Reading the interface between a minibinder and a bacterial aldolase-family protein

A proline set among arginines in a surface loop is the most distinctive residue of this site. It belongs to the target, a bacterial class II aldolase/adducin N-terminal domain-containing protein, paired here with a 91-residue minibinder. Every structure and every effect described comes from computation, not from measurement.

Target sequence: MTTLTTTQAADLVAANRILVRQGVLDAFGHVSARTAPGADTFWLSRNLAPGSVTASDLLEHDLDGHTRDPRRTYLERFIHAEIYRRRPDVMAVVHSHSPSVVPFSVVGTGLRPVLHMAGFLGGRAIPVFEISDVAGDASDLLITSSPLGAALAGTLGDSPVALMRGHGSVAVGGSLQEAVYRAVYTEANAHAQATALALGQPRYLSAGEAAAANATISGQAVRAWDVWHEQVRPDIPAGDLAPGPGQE

Starting binder sequence: GEKEKFATFILLGEDDNGNVTFILRLFKVDEEGEPELVQKFNIEISGDNENPYKEFVEELKEKIEEVDLSDDAKEKLEEFIEEFKEEYVDN

In silico complex, binder last:
């Protein structure tokens, strides 16, 4: 078993609240964090709406998607498990149905950076996972097994983001703060790109511009996090991180 | 009767003086996987303690004896203690 620290718990609970407040998550979707660098376990909530997650709802999962805890798990825990298996550099994973991103999963246009805050998207179109390649054309589109999670992780490759046709997306980071930043600004960029397409033909960032902007902005994830955390602080129950009423 | 199912949750905090707070929650879990909180232990170990994990285990054992818990709940807590000791005390 791995012991969850107050800092880890507070950050992951805050990440859930931030992602809901920023419109990336709603009643569905989830965010996880690896238990430690190089670990083969991760923290992910029991099956709850992200806005309801508290510290004691966080479960330790292995990379096969198993928990030792009898509480109900997310059906799609294999998204997280298989990304962590393939990507030892990834410390956090966000899976969402964020509304501006999903359209790009079902058209040939490709999600590409149009604003400097999303330079992490790079100069190439974001990969799109096609579940029918591995599950046929009659699946429910859900990633409910290790083989499906492994196929998604393969599509992700070394990218920070992958889209999932007709379903959603994943965003990853070398820290929880980075994964949350990338999820929020993937949604913002997708909204801006869709709006720009309605106005005319976008002039996308070049690969060089995306790289330079990302290098400059990379330290700003902490500022964004600090602002977002302060905004959600009133929504986080104090009792999760404070001493309880004691023993009965 | 039927054997009850339980889950444990452990949270560890450390302050700037090295004081360590262990928050252990015990949940009873129904057949649908829905939890109900049945016991909370809150144990603070001084930063002066040489081995706060070992002291936590010793205090937890004492506090368990002070609480009226079912045999299945006590069994789960004993299982937690053995796993915790193996990972953090005996290693």
């Amino acid at each position: 078993m791995t012991t969850l620290t107050t800092t880890q718990a507070a950050d992951l609970v805050a990440a859930n609240r931030i992602l809901v407040r920023q419109g990336v998550l709603d009643a569905f979707g989830h965010v996880s964090a690896r238990t430690a660098p190089g670990a083969d376990t991760f923290w992910l909530s029991r099956n709850l709406a992200p806005g309801s997650v508290t510290a004691s709802d966080l479960l330790e999962h292995d990379l096969d998607g198993h928990t030792r805890d009898p509480r109900r798990t997310y059906l799609e825990r294999f998204i997280h498990a298989e990304i962590y298996r393939r990507r030892p550099d990834v410390m956090a994973v966000v899976h969402s149905h964020s509304p501006s991103v999903v359209p790009f999963s079902v058209v040939g246009t490709g999600l590409r950076p149009v604003l400097h805050m999303a330079g992490f998207l790079g100069g190439r179109a974001i990969p799109v996972f096609e579940i029918s390649d591995v599950a046929g054309d009659a699946s429910d589109l859900l990633i409910t097994s290790s083989p499906l999670g492994a196929a998604l992780a393969g599509t992700l490759g070394d990218s920070p983001v992958a889209l999932m046709r007709g379903h959603g997306s994943v965003a990853v980071g070398g820290s929880l703060q980075e994964a949350v930043y990338r999820a929020v600004y993937t949604e913002a960029n997708a909204h801006a790109q869709a709006t720009a397409l309605a106005l005319g033909q976008p002039r996308y960032l070049s690969a060089g511009e995306a790289a330079a902007a990302n290098a400059t902005i990379s330290g700003q994830a902490v500022r964004a996090w600090d602002v977002w955390h302060e905004q959600v602080r009133p929504d986080i129950p104090a009792g999760d991180l404070a001493p309880g009423p004691g023993q009965e | 009767g039927e054997k009850e199912k339980f889950a444990t949750f452990i949270l560890l905090g450390e302050d700037d003086n090295g004081n360590v707070t262990f928050i252990l929650r015990l949940f009873k879990v129904d057949e649908e996987g829905e939890p109900e909180l049945v016991q909370k232990f809150n144990i603070e170990i001084s930063g002066d303690n040489e081995n706060p994990y070992k002291e936590f285990v010793e205090e937890l054992k004492e506090k368990i004896e002070e609480v009226d818990l079912s045999d299945d709940a006590k069994e789960k807590l004993e299982e937690f203690i053995e796993e915790f000791k193996e990972e953090y005390v005996d290693n």

In the starting model, the binder's strands lie against that loop. Binder Ala7 meets target Pro70, binder Val29 meets target Pro70 and Arg71, and binder Pro35 rests against target Arg46 and Arg71. Elsewhere, binder Leu12 forms backbone hydrogen bonds with target Leu4 and Thr6, while the binder's second helix lies against target Met1. Each mutant is made from, and compared with, the current lead, the best design so far. Substitutions always refer to the binder.

How does the Glu87Asp mutant fare against the target compared with the starting design?

Prediction: It fares better. In the second helix, Glu87 only grazes target Met1, whereas aspartate hydrogen-bonds to that residue's backbone. Aspartate keeps the charge but is one methylene shorter, which may place its carboxylate more suitably in this design. The mutant becomes the current lead.

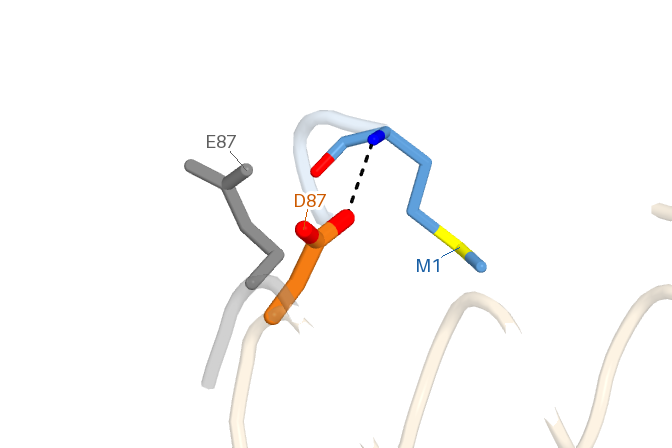
Glu87Asp beside target Met1, with the old side chain in gray, the new one in orange and the target in blue. Only one of the repeated predictions is pictured each time, with dashes for its possible hydrogen bonds; the text counts only contacts that most of the models share.

What is Asp16Lys likely to do to binding?

Prediction: Likely diminish it. The substitution reverses a charge in a binder loop, but neither side chain keeps a lasting contact with the target, so the contacts do not explain the loss. The lead keeps Asp16.

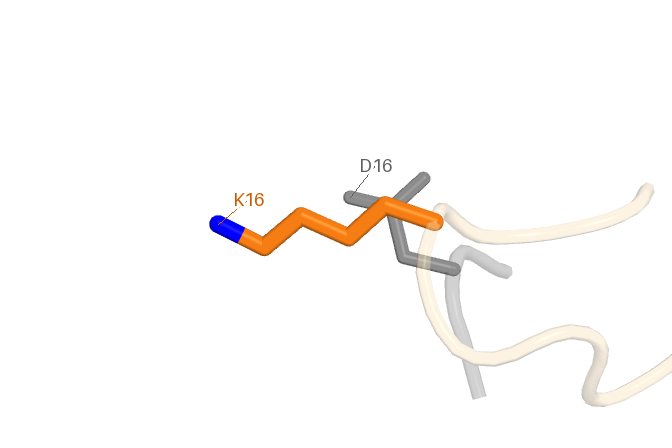
Asp16Lys, with no target residue near enough to be drawn.

True or false: relative to the current lead, Val29Ile would favor binding?

Prediction: False; it is expected to disfavor binding greatly. Val29, on the second strand, sits against target Pro70 and Arg71, and with isoleucine the binder can no longer be placed reliably. Both side chains are branched and hydrophobic, so the likely difficulty is finding room for the extra carbon. Valine stays.

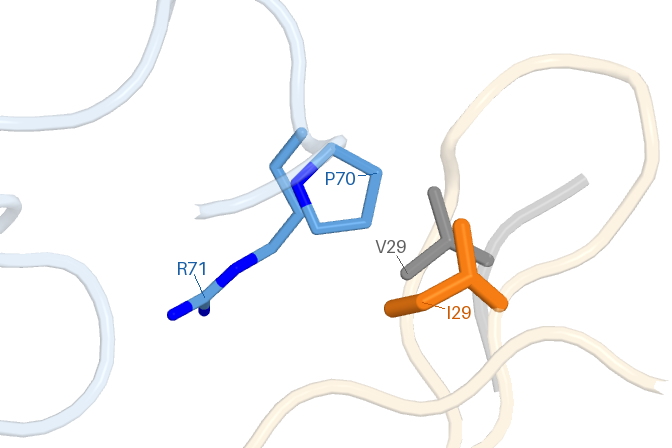
Val29Ile with target Pro70 and Arg71.

Would the Ala7Phe mutant be preferred over the current lead for engaging the target?

Prediction: No, the lead is predicted to bind far better. The methyl group of Ala7, on the first strand, touches target Pro70. The mutant yields no trustworthy bound arrangement, suggesting that an aromatic ring is too bulky where strand and loop approach so closely. Alanine is retained.

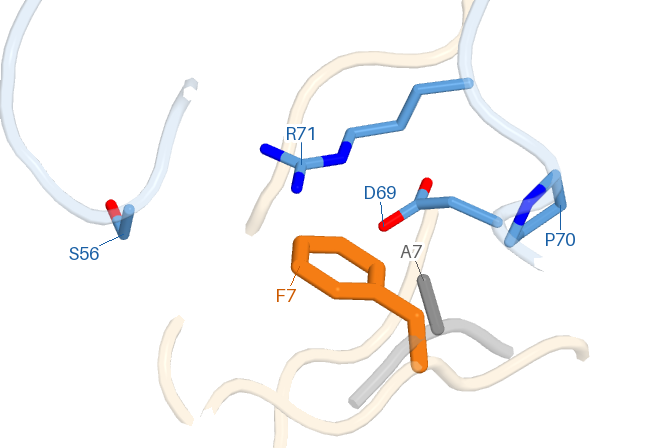
Ala7Phe with target Ser56, Asp69, Pro70 and Arg71.

How does Arg25Tyr fare against the current lead?

Prediction: It fares better. Arg25, on the second strand, hydrogen-bonds to target Ser56 and forms a salt bridge with target Asp240. Tyrosine gives these up and rests against Ser56. Binder Phe9 also gains contact with target Leu58, while binder Leu11 and Leu12 lose their packing against target Thr6 and Thr3, respectively. A rigid ring may suit this surface better than a flexible, charged chain. Arg25Tyr joins Glu87Asp in the lead.

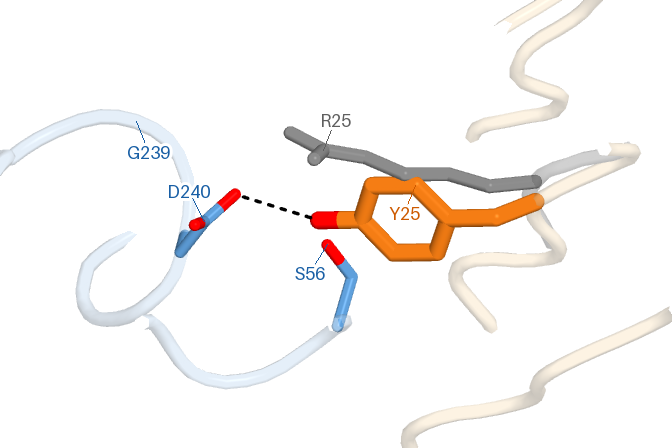
Arg25Tyr with target Ser56, Gly239 and Asp240.

What is Val29Tyr likely to do to binding?

Prediction: Likely diminish it severely. Valine's fit against target Pro70 and Arg71 gives way to a complex too uncertain to interpret. Tyrosine is much larger than isoleucine, so this result also fits the idea of a cramped position. The lead is unchanged.

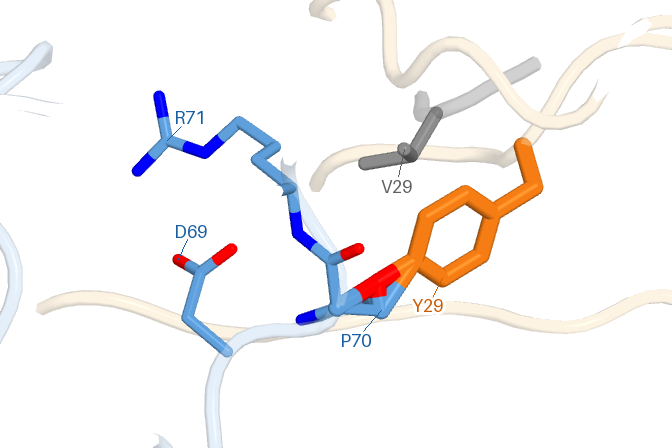
Val29Tyr with target Asp69, Pro70 and Arg71.

True or false: Glu34Arg would favor binding relative to the current lead?

Prediction: False; computed binding is weaker. Glu34, on the third strand, forms a salt bridge with target Arg46, while arginine finds no stable partner. The substitution probably trades attraction for repulsion beside an arginine-rich patch. Glutamate stays.

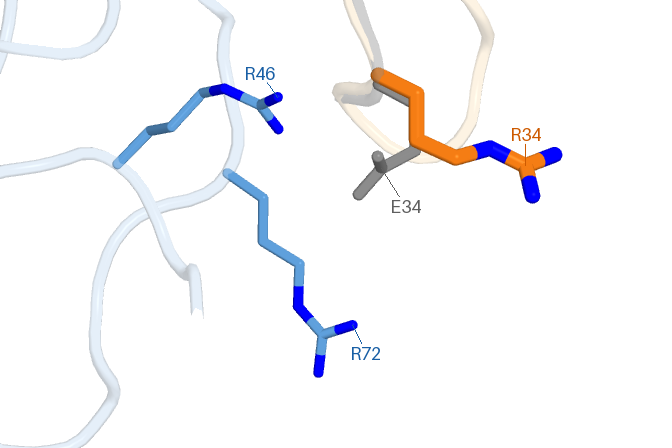
Glu34Arg with target Arg46 and Arg72.

Would Pro35Ala be preferred over the current lead?

Prediction: No, the lead is expected to bind much better. Pro35, on the third strand, lies against target Arg46 and Arg71, but alanine reaches only Arg71. Arginine offers a hydrocarbon stem as well as a charge, and the proline ring may exploit that surface while also holding the binder's backbone in shape. Proline is kept.

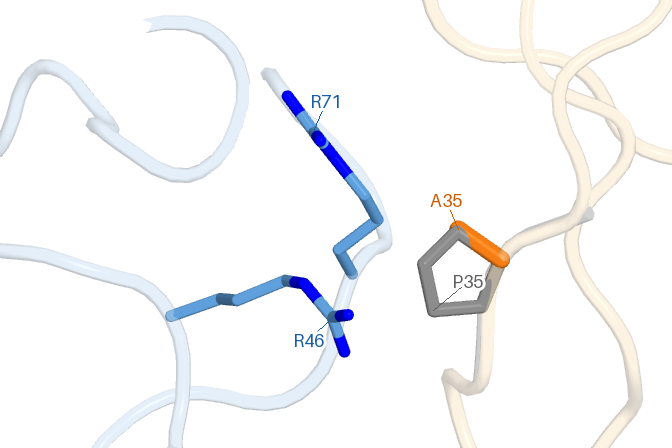
Pro35Ala with target Arg46 and Arg71.

How does Asp16Lys fare now that the current lead carries Tyr25?

Prediction: It fares about equally. Again, neither loop side chain engages the target consistently. Binder Ile10 loses its contact with target Thr3 at no evident cost. The contacts leave the difference from the earlier result unexplained, and the substitution is not adopted here.

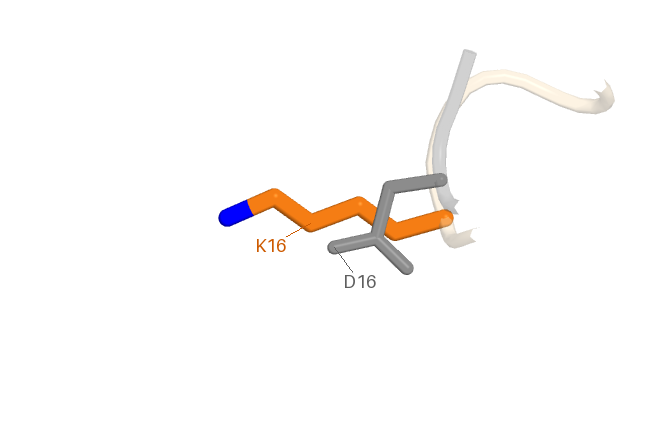
Asp16Lys, with no target residue close enough to appear.

What is Phe6Ile/Phe9Gln/Asp16Lys likely to do to binding?

Prediction: Likely enhance it. On the first strand, position 6 only brushes target Pro70 with either side chain. Phe9, on the same strand, lies against target Leu4, Ala55, Ser56 and Leu58, and glutamine replaces that packing with a hydrogen bond to the Leu58 backbone. In the binder loop, Lys16 now rests against target Gln247.

A glutamine amide is well suited to an exposed backbone group, and lysine has a long reach. Still, the substitutions arrive together, and Asp16Lys alone brings no gain, so none can take individual credit. All three enter the lead.

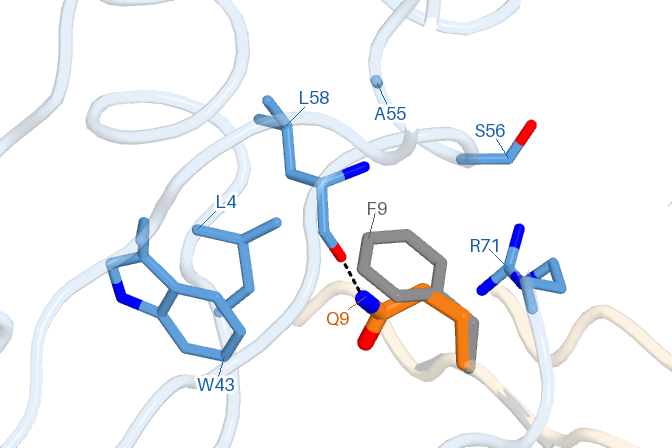
Phe9Gln with target Leu4, Trp43, Ala55, Ser56, Leu58 and Arg71.

True or false: in this updated lead, Val29Ile would favor binding?

Prediction: False; modelled binding is again far poorer. This time the complex can be read. Isoleucine keeps valine's contact with target Arg71 but loses target Pro70, and the backbone hydrogen bond between binder Gly33 and target Arg72 disappears. The added bulk may push the target loop out of alignment with the strands. Valine remains.

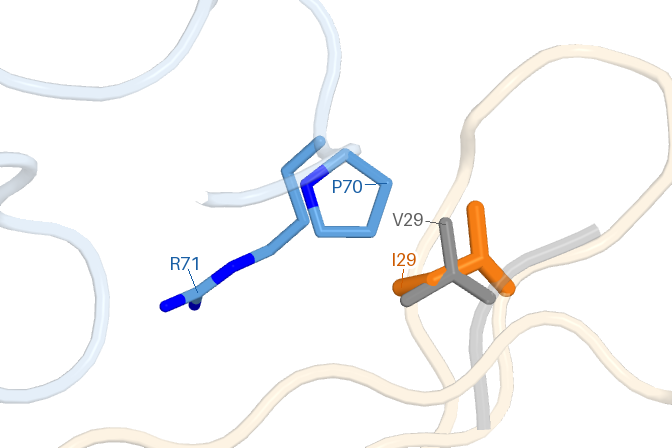
Val29Ile beside target Pro70 and Arg71.

Would the Ala7Leu mutant be preferred over the current lead for engaging the target?

Prediction: No, predicted binding strongly favors the lead. Leucine touches target Arg71 in place of Pro70, and binder Gln9 gains a hydrogen bond to that arginine. Meanwhile, binder Phe80 and Glu83 lose their contacts with target Met1, including Glu83's hydrogen bond to its backbone. As with phenylalanine, size is the probable cause, with effects reaching the binder's helix. Ala7 stays.

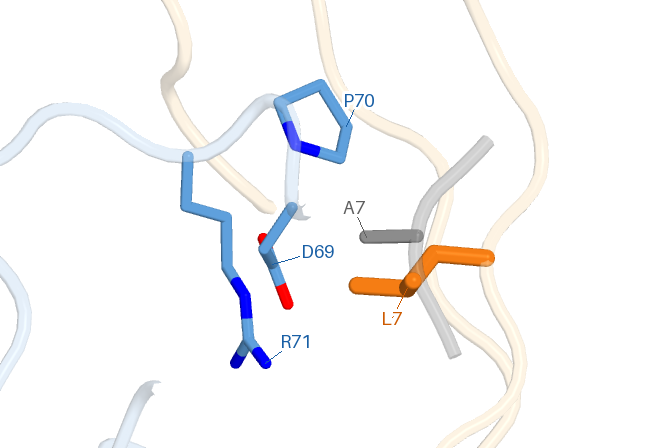
Ala7Leu with target Asp69, Pro70 and Arg71.

How does Tyr25Glu/Phe27Val/Glu34Asp fare compared with the current lead?

Prediction: It fares far worse. In the lead, Tyr25 meets target Ser56, its strand neighbor Phe27 meets target Ser56 and Arg71, and Glu34 forms salt bridges with target Arg46 and Arg72. The mutant has no dependable placement on the target. Losing the aromatic surfaces, adding an acid near target Asp240 and shortening the acid at position 34 could each contribute, but their effects cannot be separated. None is carried forward.

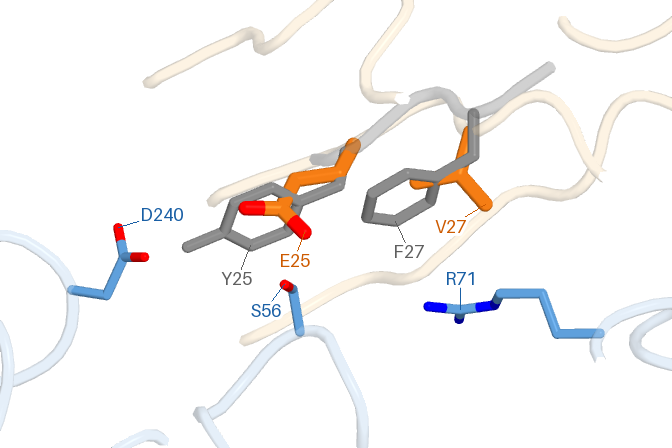
Tyr25Glu/Phe27Val, with the mutant laid onto the earlier design's pose beside target Ser56, Arg71 and Asp240.

What is Asp87Glu likely to do to binding?

Prediction: Likely nothing. Restoring glutamate exchanges the hydrogen bond to the backbone of target Met1 for a glancing touch. Aspartate's earlier advantage therefore seems to depend on the rest of the binder, and that bond appears dispensable here. The lead keeps Asp87.

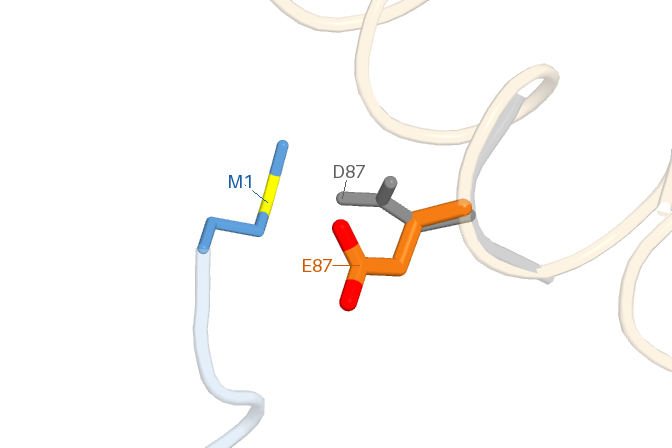
Asp87Glu beside target Met1.

True or false: relative to the current lead, Glu14Thr would favor binding?

Prediction: False; binding is expected to be essentially unaffected. Neither residue at this first-strand position stays in contact with the target, which probably explains why removing the charge matters so little. Glu14 is retained.

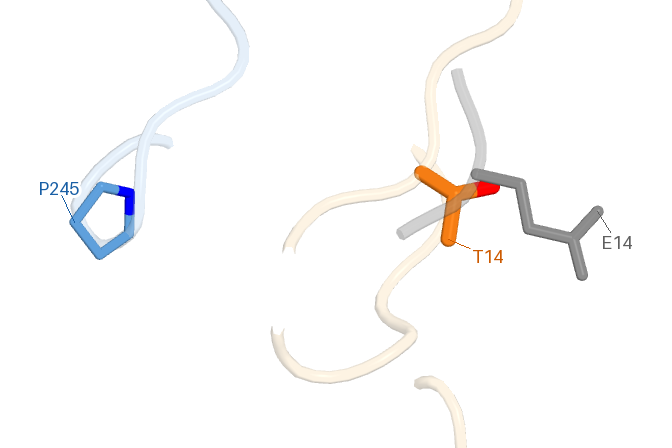
Glu14Thr with target Pro245.

Would Val29Glu be preferred over the current lead?

Prediction: No, the lead is computed to bind far better. An acid might seem a natural partner for target Arg71, yet no convincing complex emerges. Valine offers target Pro70 and Arg71 a compact, nonpolar surface, and glutamate is probably both too long and too polar to replace it. The substitution is dropped.

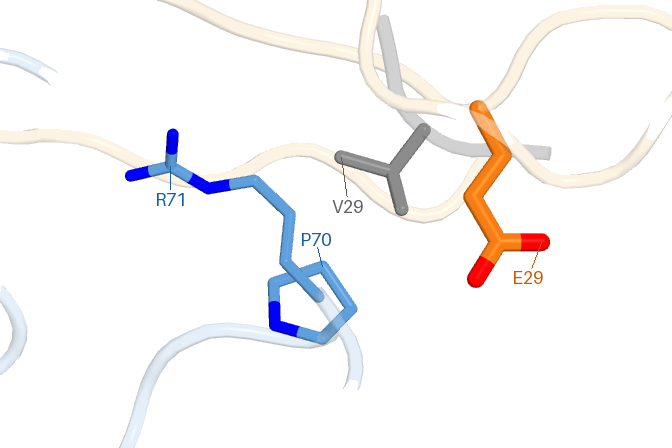
Val29Glu with target Pro70 and Arg71.

The best design overall is Phe6Ile/Phe9Gln/Asp16Lys/Arg25Tyr/Glu87Asp, which is predicted to bind far better than the start and has a confidently modelled interface.

Final binder sequence: GEKEKIATQILLGEDKNGNVTFILYLFKVDEEGEPELVQKFNIEISGDNENPYKEFVEELKEKIEEVDLSDDAKEKLEEFIEEFKEDYVDN

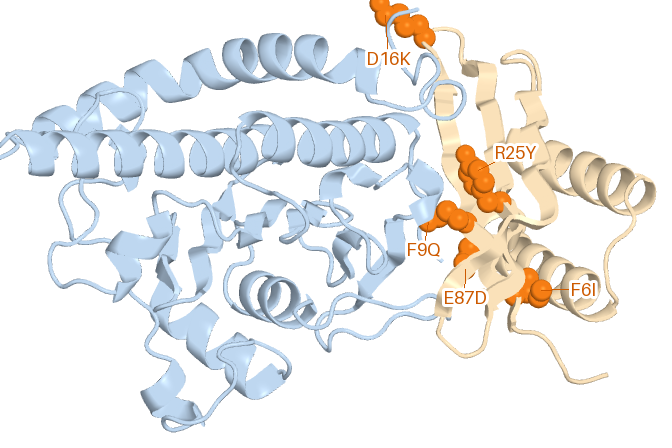
The whole final complex, with the target in pale blue, the binder in pale orange and the side chains that differ from the start as orange spheres.

Above all, the predictions favor a close fit around target Pro70 and Arg71. That means a small alanine at binder position 7, a compact valine at 29 and proline at 35. Next to these, they favor glutamate at 34, facing target Arg46 and Arg72. Backbone hydrogen bonds accompany this fit, linking binder Gly33 to target Arg72 and binder Leu12 to target Leu4 and Thr6.

Around target Ser56, the favored design has aromatic side chains at binder positions 25 and 27, although only Tyr25 is tested alone. Binder Ile6, Gln9 and Lys16 are supported as a set. Binder Phe80, Glu83, Phe84 and Tyr88 gather around target Met1 but are never varied, and either acid serves at position 87 in the final design.

The predictions argue against larger side chains at binder positions 7 and 29, an acid at 29, a positive charge at 34, trimming Pro35 to alanine, and the Tyr25Glu/Phe27Val/Glu34Asp combination. Against the target's proline loop, even one extra carbon can carry a large predicted cost.